Nanobody mutations on the C-terminal domain of a bacterial sugar fermentation stimulation protein

The target is the sugar fermentation stimulation protein C-terminal domain-containing protein, from Bacteria; the sequence used may be one domain of it: MRELLCRGKNCTLVENGIALFPDAVTARGLKHLVDFQQEIKGGHRAVMFYLIQRMDAEVFSPADMIDSAYSMELRKAVDNGLEILAYDVYLDLNKIYLNRKLPVRL

The binder is a nanobody, numbered here sequentially along its chain, and it started as: QVQLAETGGGLVQPGGARTLSCAASESIFDLSGTGWYRQAPGKPRELVAEILSNDYTYYGDSLKGRFTISRDNAANTVNLQMNNLAPEDTALYYCNAISITPEGIYIYWGQGTQVTVSS

Predicted structure:
Amino acid sequence: MRELLCRGKNCTLVENGIALFPDAVTARGLKHLVDFQQEIKGGHRAVMFYLIQRMDAEVFSPADMIDSAYSMELRKAVDNGLEILAYDVYLDLNKIYLNRKLPVRL
Amino acid sequence: QVQLAETGGGLVQPGGARTLSCAASESIFDLSGTGWYRQAPGKPRELVAEILSNDYTYYGDSLKGRFTISRDNAANTVNLQMNNLAPEDTALYYCNAISITPEGIYIYWGQGTQVTVSS
């Protein structure tokens, strides 16, 4: 049975209706993408959740102008089988709720 | 932790209708989202429909108007009504669920139920 590996990223940056991650260069985020690709080579499924902490986004994209290394590695990871999901969210009673699914534009 | 079981698959003639049902081992209202995906042989898995805990629904682009997702509280199931089926709808249909907890984000999948639309 293939194991499903999930990791969530909180996303608070929105420009012109585009939710963007990261909001600063992220060596840790890059490492997670590299690690996911190794797990996928090992026969596992991997999913990256982008949790958009804003209600004014129409689409999610990697932040090319902030961290080009992350953006390139994300596209490579998707080509290698990483699944991406993006949702905007809201908080109620200390719980995170999914509001709606956002399209992903790589 | 969350077990999902799909039923309702089988052979259908073109133009026919079918309802898929997904039973959950936990209350579907305690899950962040539930939905249906499908995968035809040699093709990537694609979204069919999803319903979130706030009753927001959305559908894959190619499926608008023919498929309807709903929840049945008494049965604790997520149902997919499929109408006007065509051979291109032939696929393995998976129920899924999303749970968000302080410990992490979890996605659960059923084993899938085959829908085959004969030409």

All structures and all effects on binding described below were computed by a structure prediction model; none was measured in a laboratory.

The first variant changed one residue in CDR3 of the binder, Ile107 to Glu. In the starting design, Ile107 packed against a greasy patch of the target made of Leu4, Cys6, Val47 and Phe49. Computationally, the binder carrying Ile107 to Glu bound favorably compared with the starting design, and it became the template. Glu107 was modelled against Leu4 and Phe49 only, and it sat close to the target's Glu83, which carries the same charge. Those contacts do not explain the gain: the new residue touched less of the patch and had an acid for a neighbor.

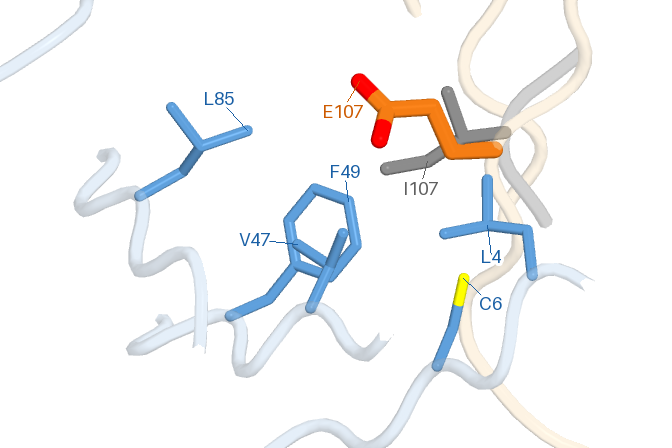
Ile107 to Glu in close-up, with the old side chain in gray, the new one in orange, and the target's Leu4, Cys6, Val47, Phe49 and Leu85 in blue. These views use one predicted model apiece and draw its polar contacts as dashes; the description keeps to bonds found in a majority of the models.

Next came a pair of mutations in CDR2, Glu50 to Trp and Ser53 to Tyr. Glu50 made a hydrogen bond to the target's Tyr87 and packed against the same ring, while Ser53 only grazed Tyr97. Here's what Glu50 to Trp with Ser53 to Tyr was predicted to do to this binder: it lowered affinity, by a large margin. The template stayed as it was. The model found no placement of this variant that it trusted, so there are no new contacts to read. A likely factor is that Trp cannot replace the negative charge of Glu50, but the two mutations were made together and the blame cannot be divided between them.

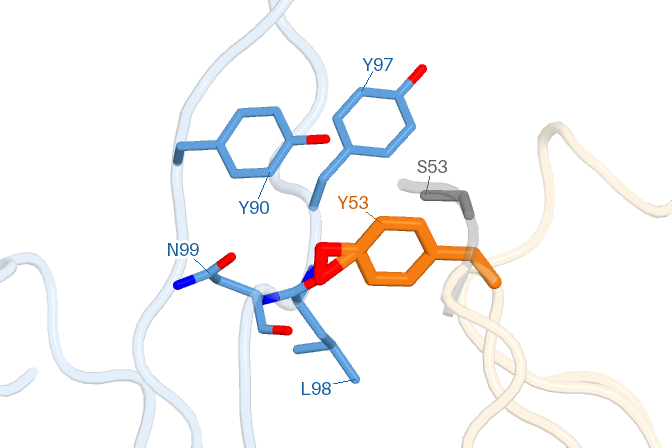
Ser53 to Tyr in close-up, with the target's Tyr90, Tyr97, Leu98 and Asn99.

The following variant carried Ile98 to Gly, in CDR3. Ile98 packed on Phe49, Tyr87 and Leu98 of the target. It would seem from the prediction that Ile98 to Gly left affinity for the target much lower, and the mutation was dropped. No reliable pose came back. The probable reason is simple: glycine has no side chain, so nothing remained to fill the space between those three hydrophobic residues.

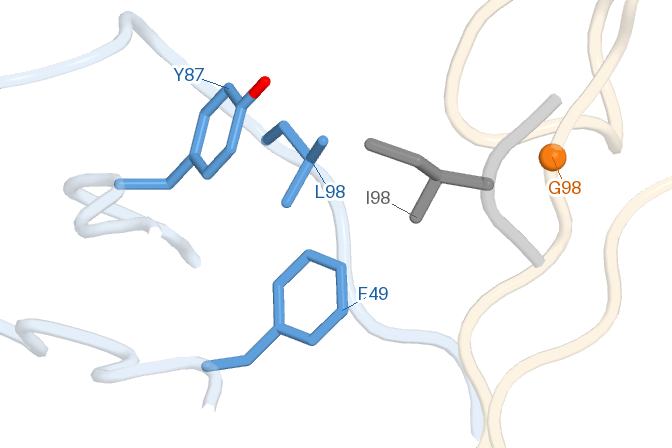
Ile98 to Gly in close-up, with the target's Phe49, Tyr87 and Leu98.

Tyr56 to Asp was tried in CDR2, where Tyr56 lay against the target's Arg100. The Tyr56 to Asp variant was built from the template. Toward the target, it was predicted to be by far the weaker binder, and the template was kept. The model could not place it with confidence. The contacts do not account for this. On charge alone, an acid beside Arg100 might have been expected to do well, so proximity to a basic residue was not enough to make the exchange work.

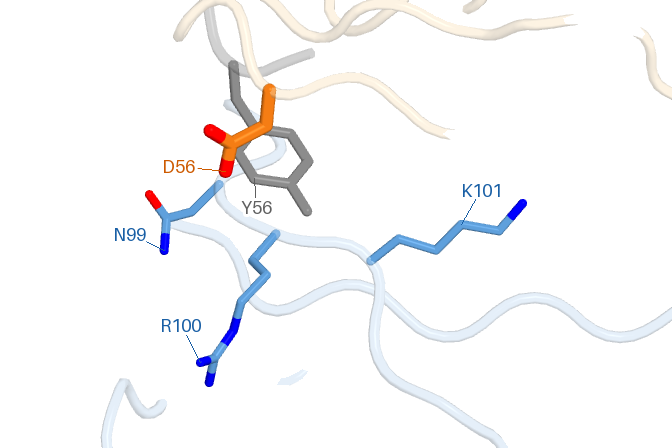
Tyr56 to Asp in close-up, with the target's Asn99, Arg100 and Lys101.

Leu52 to Met, also in CDR2, was a much gentler exchange on paper. Leu52 packed on the target's Tyr87, Leu98 and Arg100. Computationally, the binder carrying Leu52 to Met bound very unfavorably compared with the template, which was therefore retained. Again no dependable pose was obtained. Both side chains are hydrophobic, so greasiness was not what changed. Met is longer and more flexible than Leu, and the likeliest reading is that this spot is sensitive to the shape of the side chain.

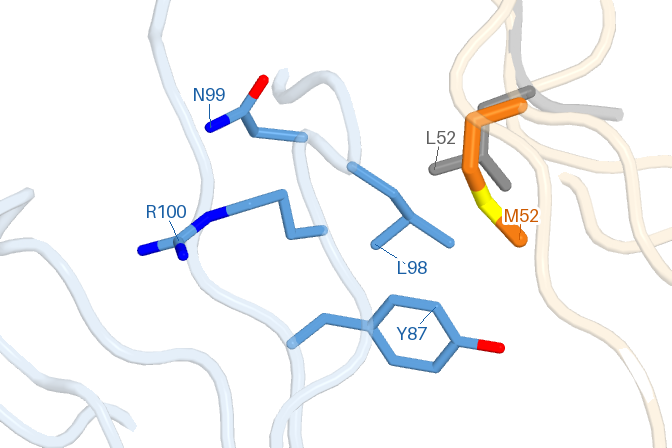
Leu52 to Met in close-up, with the target's Tyr87, Leu98, Asn99 and Arg100.

Another double variant joined Glu50 to Arg in CDR2 with Glu107 to Pro in CDR3. Glu50 still held Tyr87 through a hydrogen bond and packing, and Glu107 rested on Leu4 and Phe49 near the target's Glu83. Here's what Glu50 to Arg with Glu107 to Pro was predicted to do to this binder: it lowered affinity drastically. Neither mutation was carried forward. The interface was not resolved with any certainty. Arg reverses the charge at position 50, and Pro removes the charge at 107 and stiffens the backbone; either could have done the harm, and this variant does not separate them.

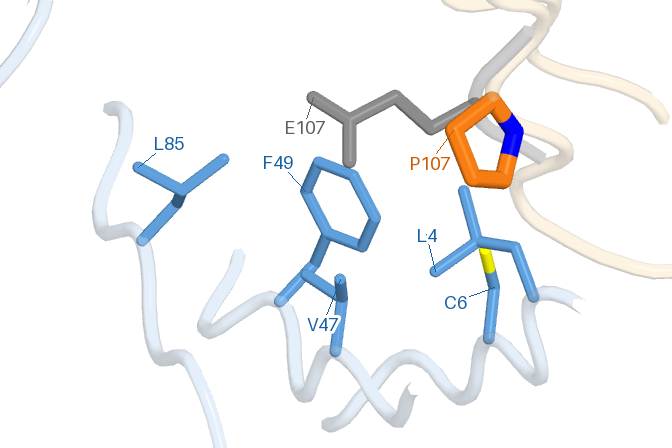
Glu107 to Pro in close-up, with the variant laid onto the earlier design's pose, and the target's Leu4, Cys6, Val47, Phe49 and Leu85.

Asn54 to Leu in CDR2 was then paired with Ile98 to Phe in CDR3. The side chain of Asn54 made a hydrogen bond to the backbone of the target's Asn99, and Ile98 packed on Phe49, Tyr87 and Leu98. It would seem from the prediction that Asn54 to Leu with Ile98 to Phe left affinity for the target lower, though this was a plain loss and not a collapse. The template did not change. This time the model did give contacts. Leu54 packed on Tyr97, Leu98 and Asn99, with a backbone-to-backbone hydrogen bond to Leu98. Phe98 kept Tyr87 and Leu98 but lost Phe49. Elsewhere, the binder's Asp30 formed a salt bridge with Lys95, and Ser53 packed on Tyr97 and bonded to the backbone of Leu98. Against these gains, Glu50 lost both its hydrogen bond to Tyr87 and its packing there, which may be what cost the variant most.

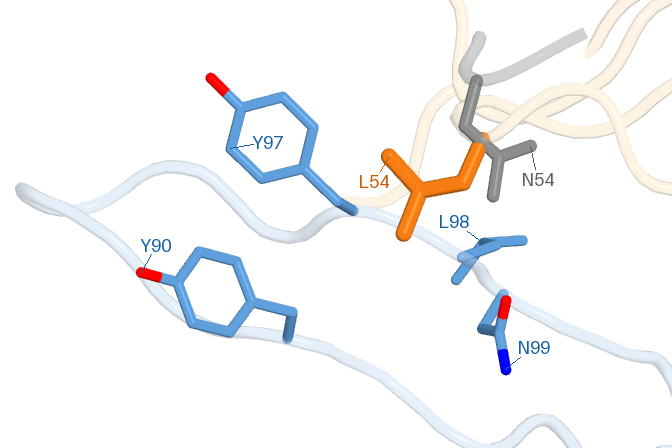
Asn54 to Leu in close-up, with the target's Tyr90, Tyr97, Leu98 and Asn99.

Ile105 to Leu was a swap between isomers in CDR3. Ile105 packed on Phe49 and Leu51 of the target. The Ile105 to Leu variant was built from the template. Toward the target, it was predicted to be much the weaker binder, and it was set aside. No confident arrangement emerged. Since the two side chains have the same atoms and differ only in where they branch, shape is the likely issue here, not hydrophobicity.

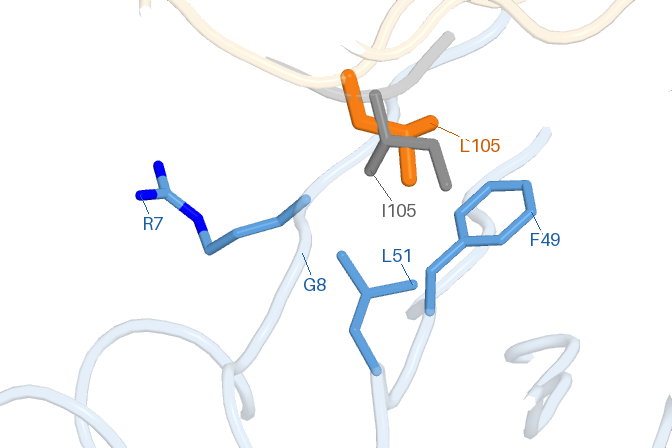
Ile105 to Leu in close-up, with the target's Arg7, Gly8, Phe49 and Leu51.

The next variant combined Asp30 to Ser in CDR1 with Tyr56 to Asn in CDR2. Asp30 had no steady contact with the target, and Tyr56 still lay against Arg100. Computationally, the binder carrying Asp30 to Ser and Tyr56 to Asn bound favorably compared with the template, and took its place. Ser30 also made no steady contact. The side chain of Asn56 made a hydrogen bond to the backbone of Asn99. Nearby, Glu50 gained a salt bridge with Lys101, while Tyr58 packed on Arg100 and bonded to the backbone of Lys101. These added polar contacts plausibly explain the gain, although the share owed to each mutation is unknown.

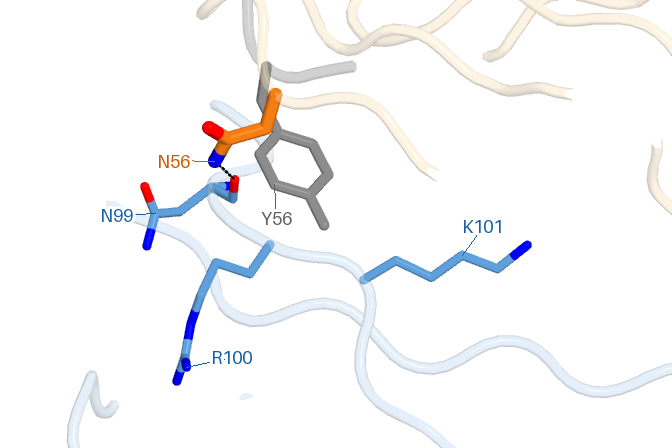
Tyr56 to Asn in close-up, with the target's Asn99, Arg100 and Lys101.

Leu52 to Met returned on the new template, now together with Ile98 to Met in CDR3. Leu52 packed on Tyr87, Leu98 and Arg100, and Ile98 on Phe49, Tyr87 and Leu98. Here's what Leu52 to Met with Ile98 to Met was predicted to do to this binder: it lowered affinity severely. The template stood. The model offered no trustworthy pose. Leu52 to Met alone had already fared badly on the earlier template, so the likely explanation is the same sensitivity to shape; what Ile98 to Met contributed cannot be told.

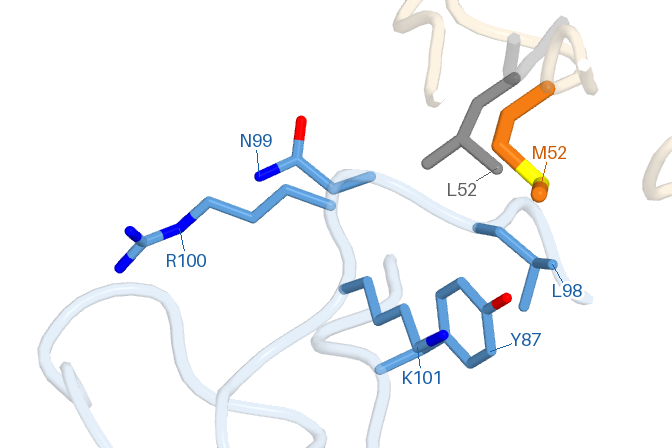
Leu52 to Met in close-up, with the target's Tyr87, Leu98, Asn99, Arg100 and Lys101.

Glu50 to Tyr tested position 50 in CDR2 by itself. Glu50 now had three links to the target: a hydrogen bond to Tyr87, packing on that ring, and the salt bridge with Lys101. It would seem from the prediction that Glu50 to Tyr left affinity for the target far lower, so Glu50 was kept. No pose was modelled with confidence. Tyr is neutral and cannot form a salt bridge with Lys101, which is the most direct explanation.

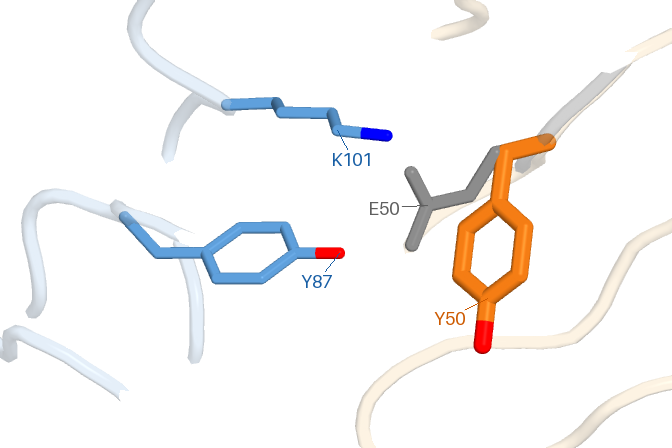
Glu50 to Tyr in close-up, with the variant laid onto the earlier design's pose, and the target's Tyr87 and Lys101.

Glu107 to Ile restored the starting residue at that CDR3 position, on the newer template. Glu107 lay on Leu4 and Phe49, close to the like-charged Glu83. The Glu107 to Ile variant was built from the template. Toward the target, it was predicted to be the weaker binder, by a plain margin, and Glu107 remained. Ile107 packed on Leu4, Cys6 and Val47. The greasier residue again touched more of the patch and again ranked below Glu, so the preference held on two templates, but the contacts still do not say why.

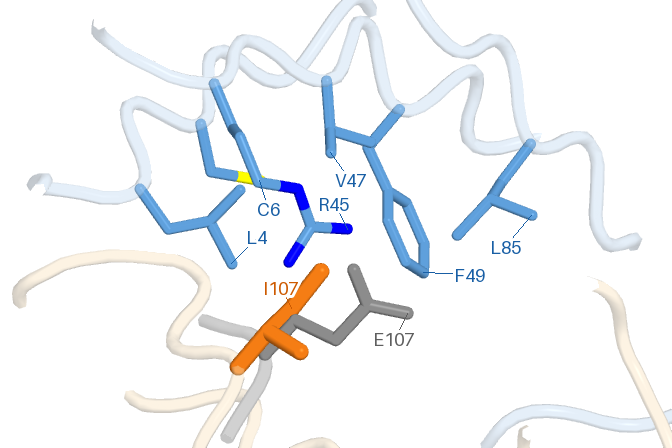
Glu107 to Ile in close-up, with the target's Leu4, Cys6, Arg45, Val47, Phe49 and Leu85.

Asn54 to Lys changed CDR2 at a residue whose side chain made hydrogen bonds to both the backbone and the side chain of the target's Asn99. Computationally, the binder carrying Asn54 to Lys bound very unfavorably compared with the template, which was left unchanged. Lys54 packed on Tyr90 instead. Ser32 gained hydrogen bonds to the backbones of Ile96 and Leu98, and Leu52 reached Asn99, but Glu50 and Ile98 lost their packing on Tyr87, and Ile105 lost Leu51. The loss of both bonds to Asn99 probably mattered, along with the weaker packing around it.

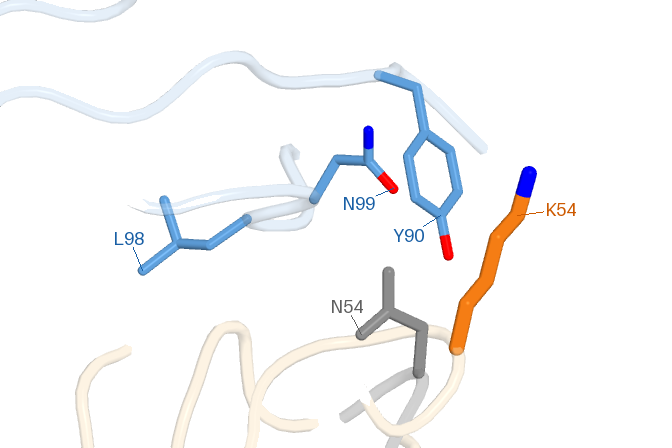
Asn54 to Lys in close-up, with the target's Tyr90, Leu98 and Asn99.

Asn54 to Asp kept the size of the side chain almost the same and replaced its amide with an acid. The contacts at stake were the same two hydrogen bonds to Asn99. Here's what Asn54 to Asp was predicted to do to this binder: it lowered affinity by a wide margin. Asn54 stayed in the template. The model was unsure of the whole arrangement. With size nearly constant, the likely cause is the loss of the neutral amide.

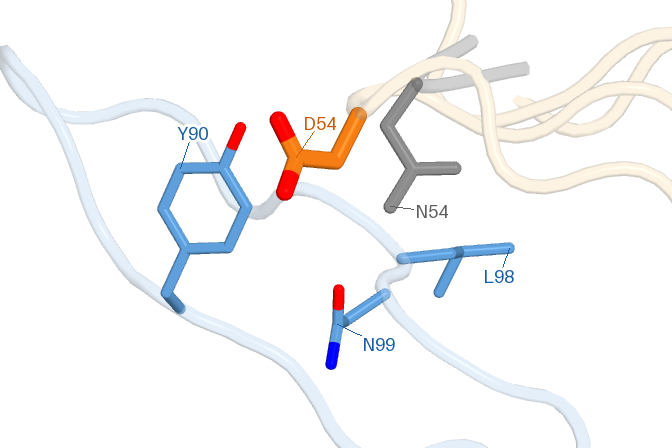
Asn54 to Asp in close-up, with the target's Tyr90, Leu98 and Asn99.

Gly33 to Ala added a single methyl group in CDR1, at a residue with no steady contact to the target. It would seem from the prediction that Gly33 to Ala left affinity for the target higher, and the mutation was carried forward. Ala33 brushed Leu98 lightly, and Asn54 lost its bond to the side chain of Asn99 while keeping the one to the backbone. So slight a contact hardly explains the gain.

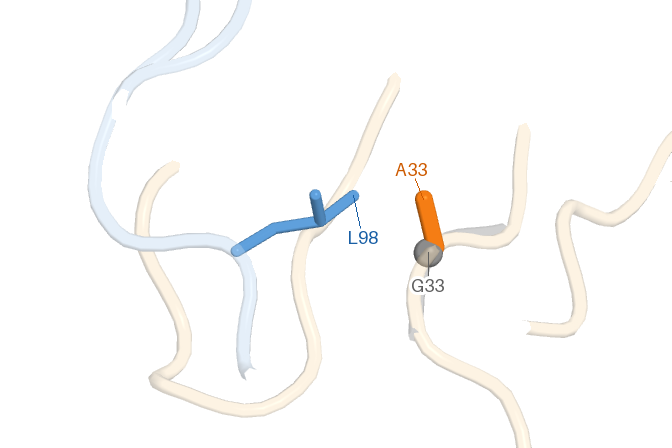
Gly33 to Ala in close-up, with the target's Leu98.

The last variant paired Ile100 to Gly with Tyr106 to Ile, both in CDR3. Ile100 packed on the target's Ile96 and Leu98, and Tyr106 made slight contact with Cys6. The Ile100 to Gly and Tyr106 to Ile variant was built from the template. Toward the target, it was predicted to be far the weaker binder, and neither mutation was kept. Gly100 made a backbone-to-backbone hydrogen bond with Ile96, Ile106 had no steady contact, and Glu107 lost Phe49 and its closeness to Glu83. The missing hydrophobic side chain at 100 is the likeliest cause, though the pair was not separated.

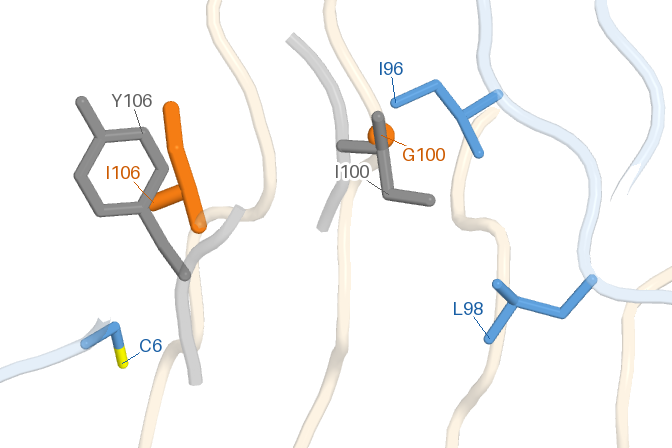
Ile100 to Gly and Tyr106 to Ile in close-up, with the target's Cys6, Ile96 and Leu98.

The overall best was therefore the design with Ser30, Ala33, Asn56 and Glu107, predicted to bind far better than the starting one: QVQLAETGGGLVQPGGARTLSCAASESIFSLSATGWYRQAPGKPRELVAEILSNDNTYYGDSLKGRFTISRDNAANTVNLQMNNLAPEDTALYYCNAISITPEGIYEYWGQGTQVTVSS

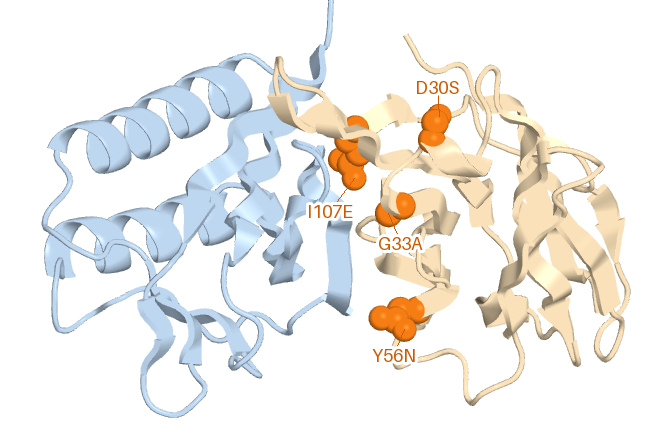
The whole final complex, with the target in pale blue, the binder in pale orange, and the side chains that differ from the start as orange spheres.

The predictions favor a binder that combines a hydrophobic core with a polar rim. In CDR3, Ile98, Ile100 and Ile105 cover Phe49, Leu51, Tyr87, Ile96 and Leu98 of the target. Ile105 should stay Ile, since even Leu was predicted to fail. Gly at 98 failed too, and Phe or Met there, like Gly at 100, appeared only in losing pairs. Leu52 belongs with this core and should not become Met.

Around Asn99 to Lys101, the side chains need to be polar and specific. Position 50 wants an acid, which can reach both Tyr87 and Lys101; Tyr failed alone, and Trp and Arg failed in pairs. Position 54 wants the neutral amide of Asn, because Lys and Asp both failed alone and Leu lost in a pair. At 56, Asn was part of a winning pair, while Asp failed despite its basic neighbors. Position 107 favors Glu over Ile for reasons the contacts do not show, and Ala33 is a small gain in contact that is worth keeping. What to avoid is trading these shapes and polar groups for extra grease, bulk or charge on general principle.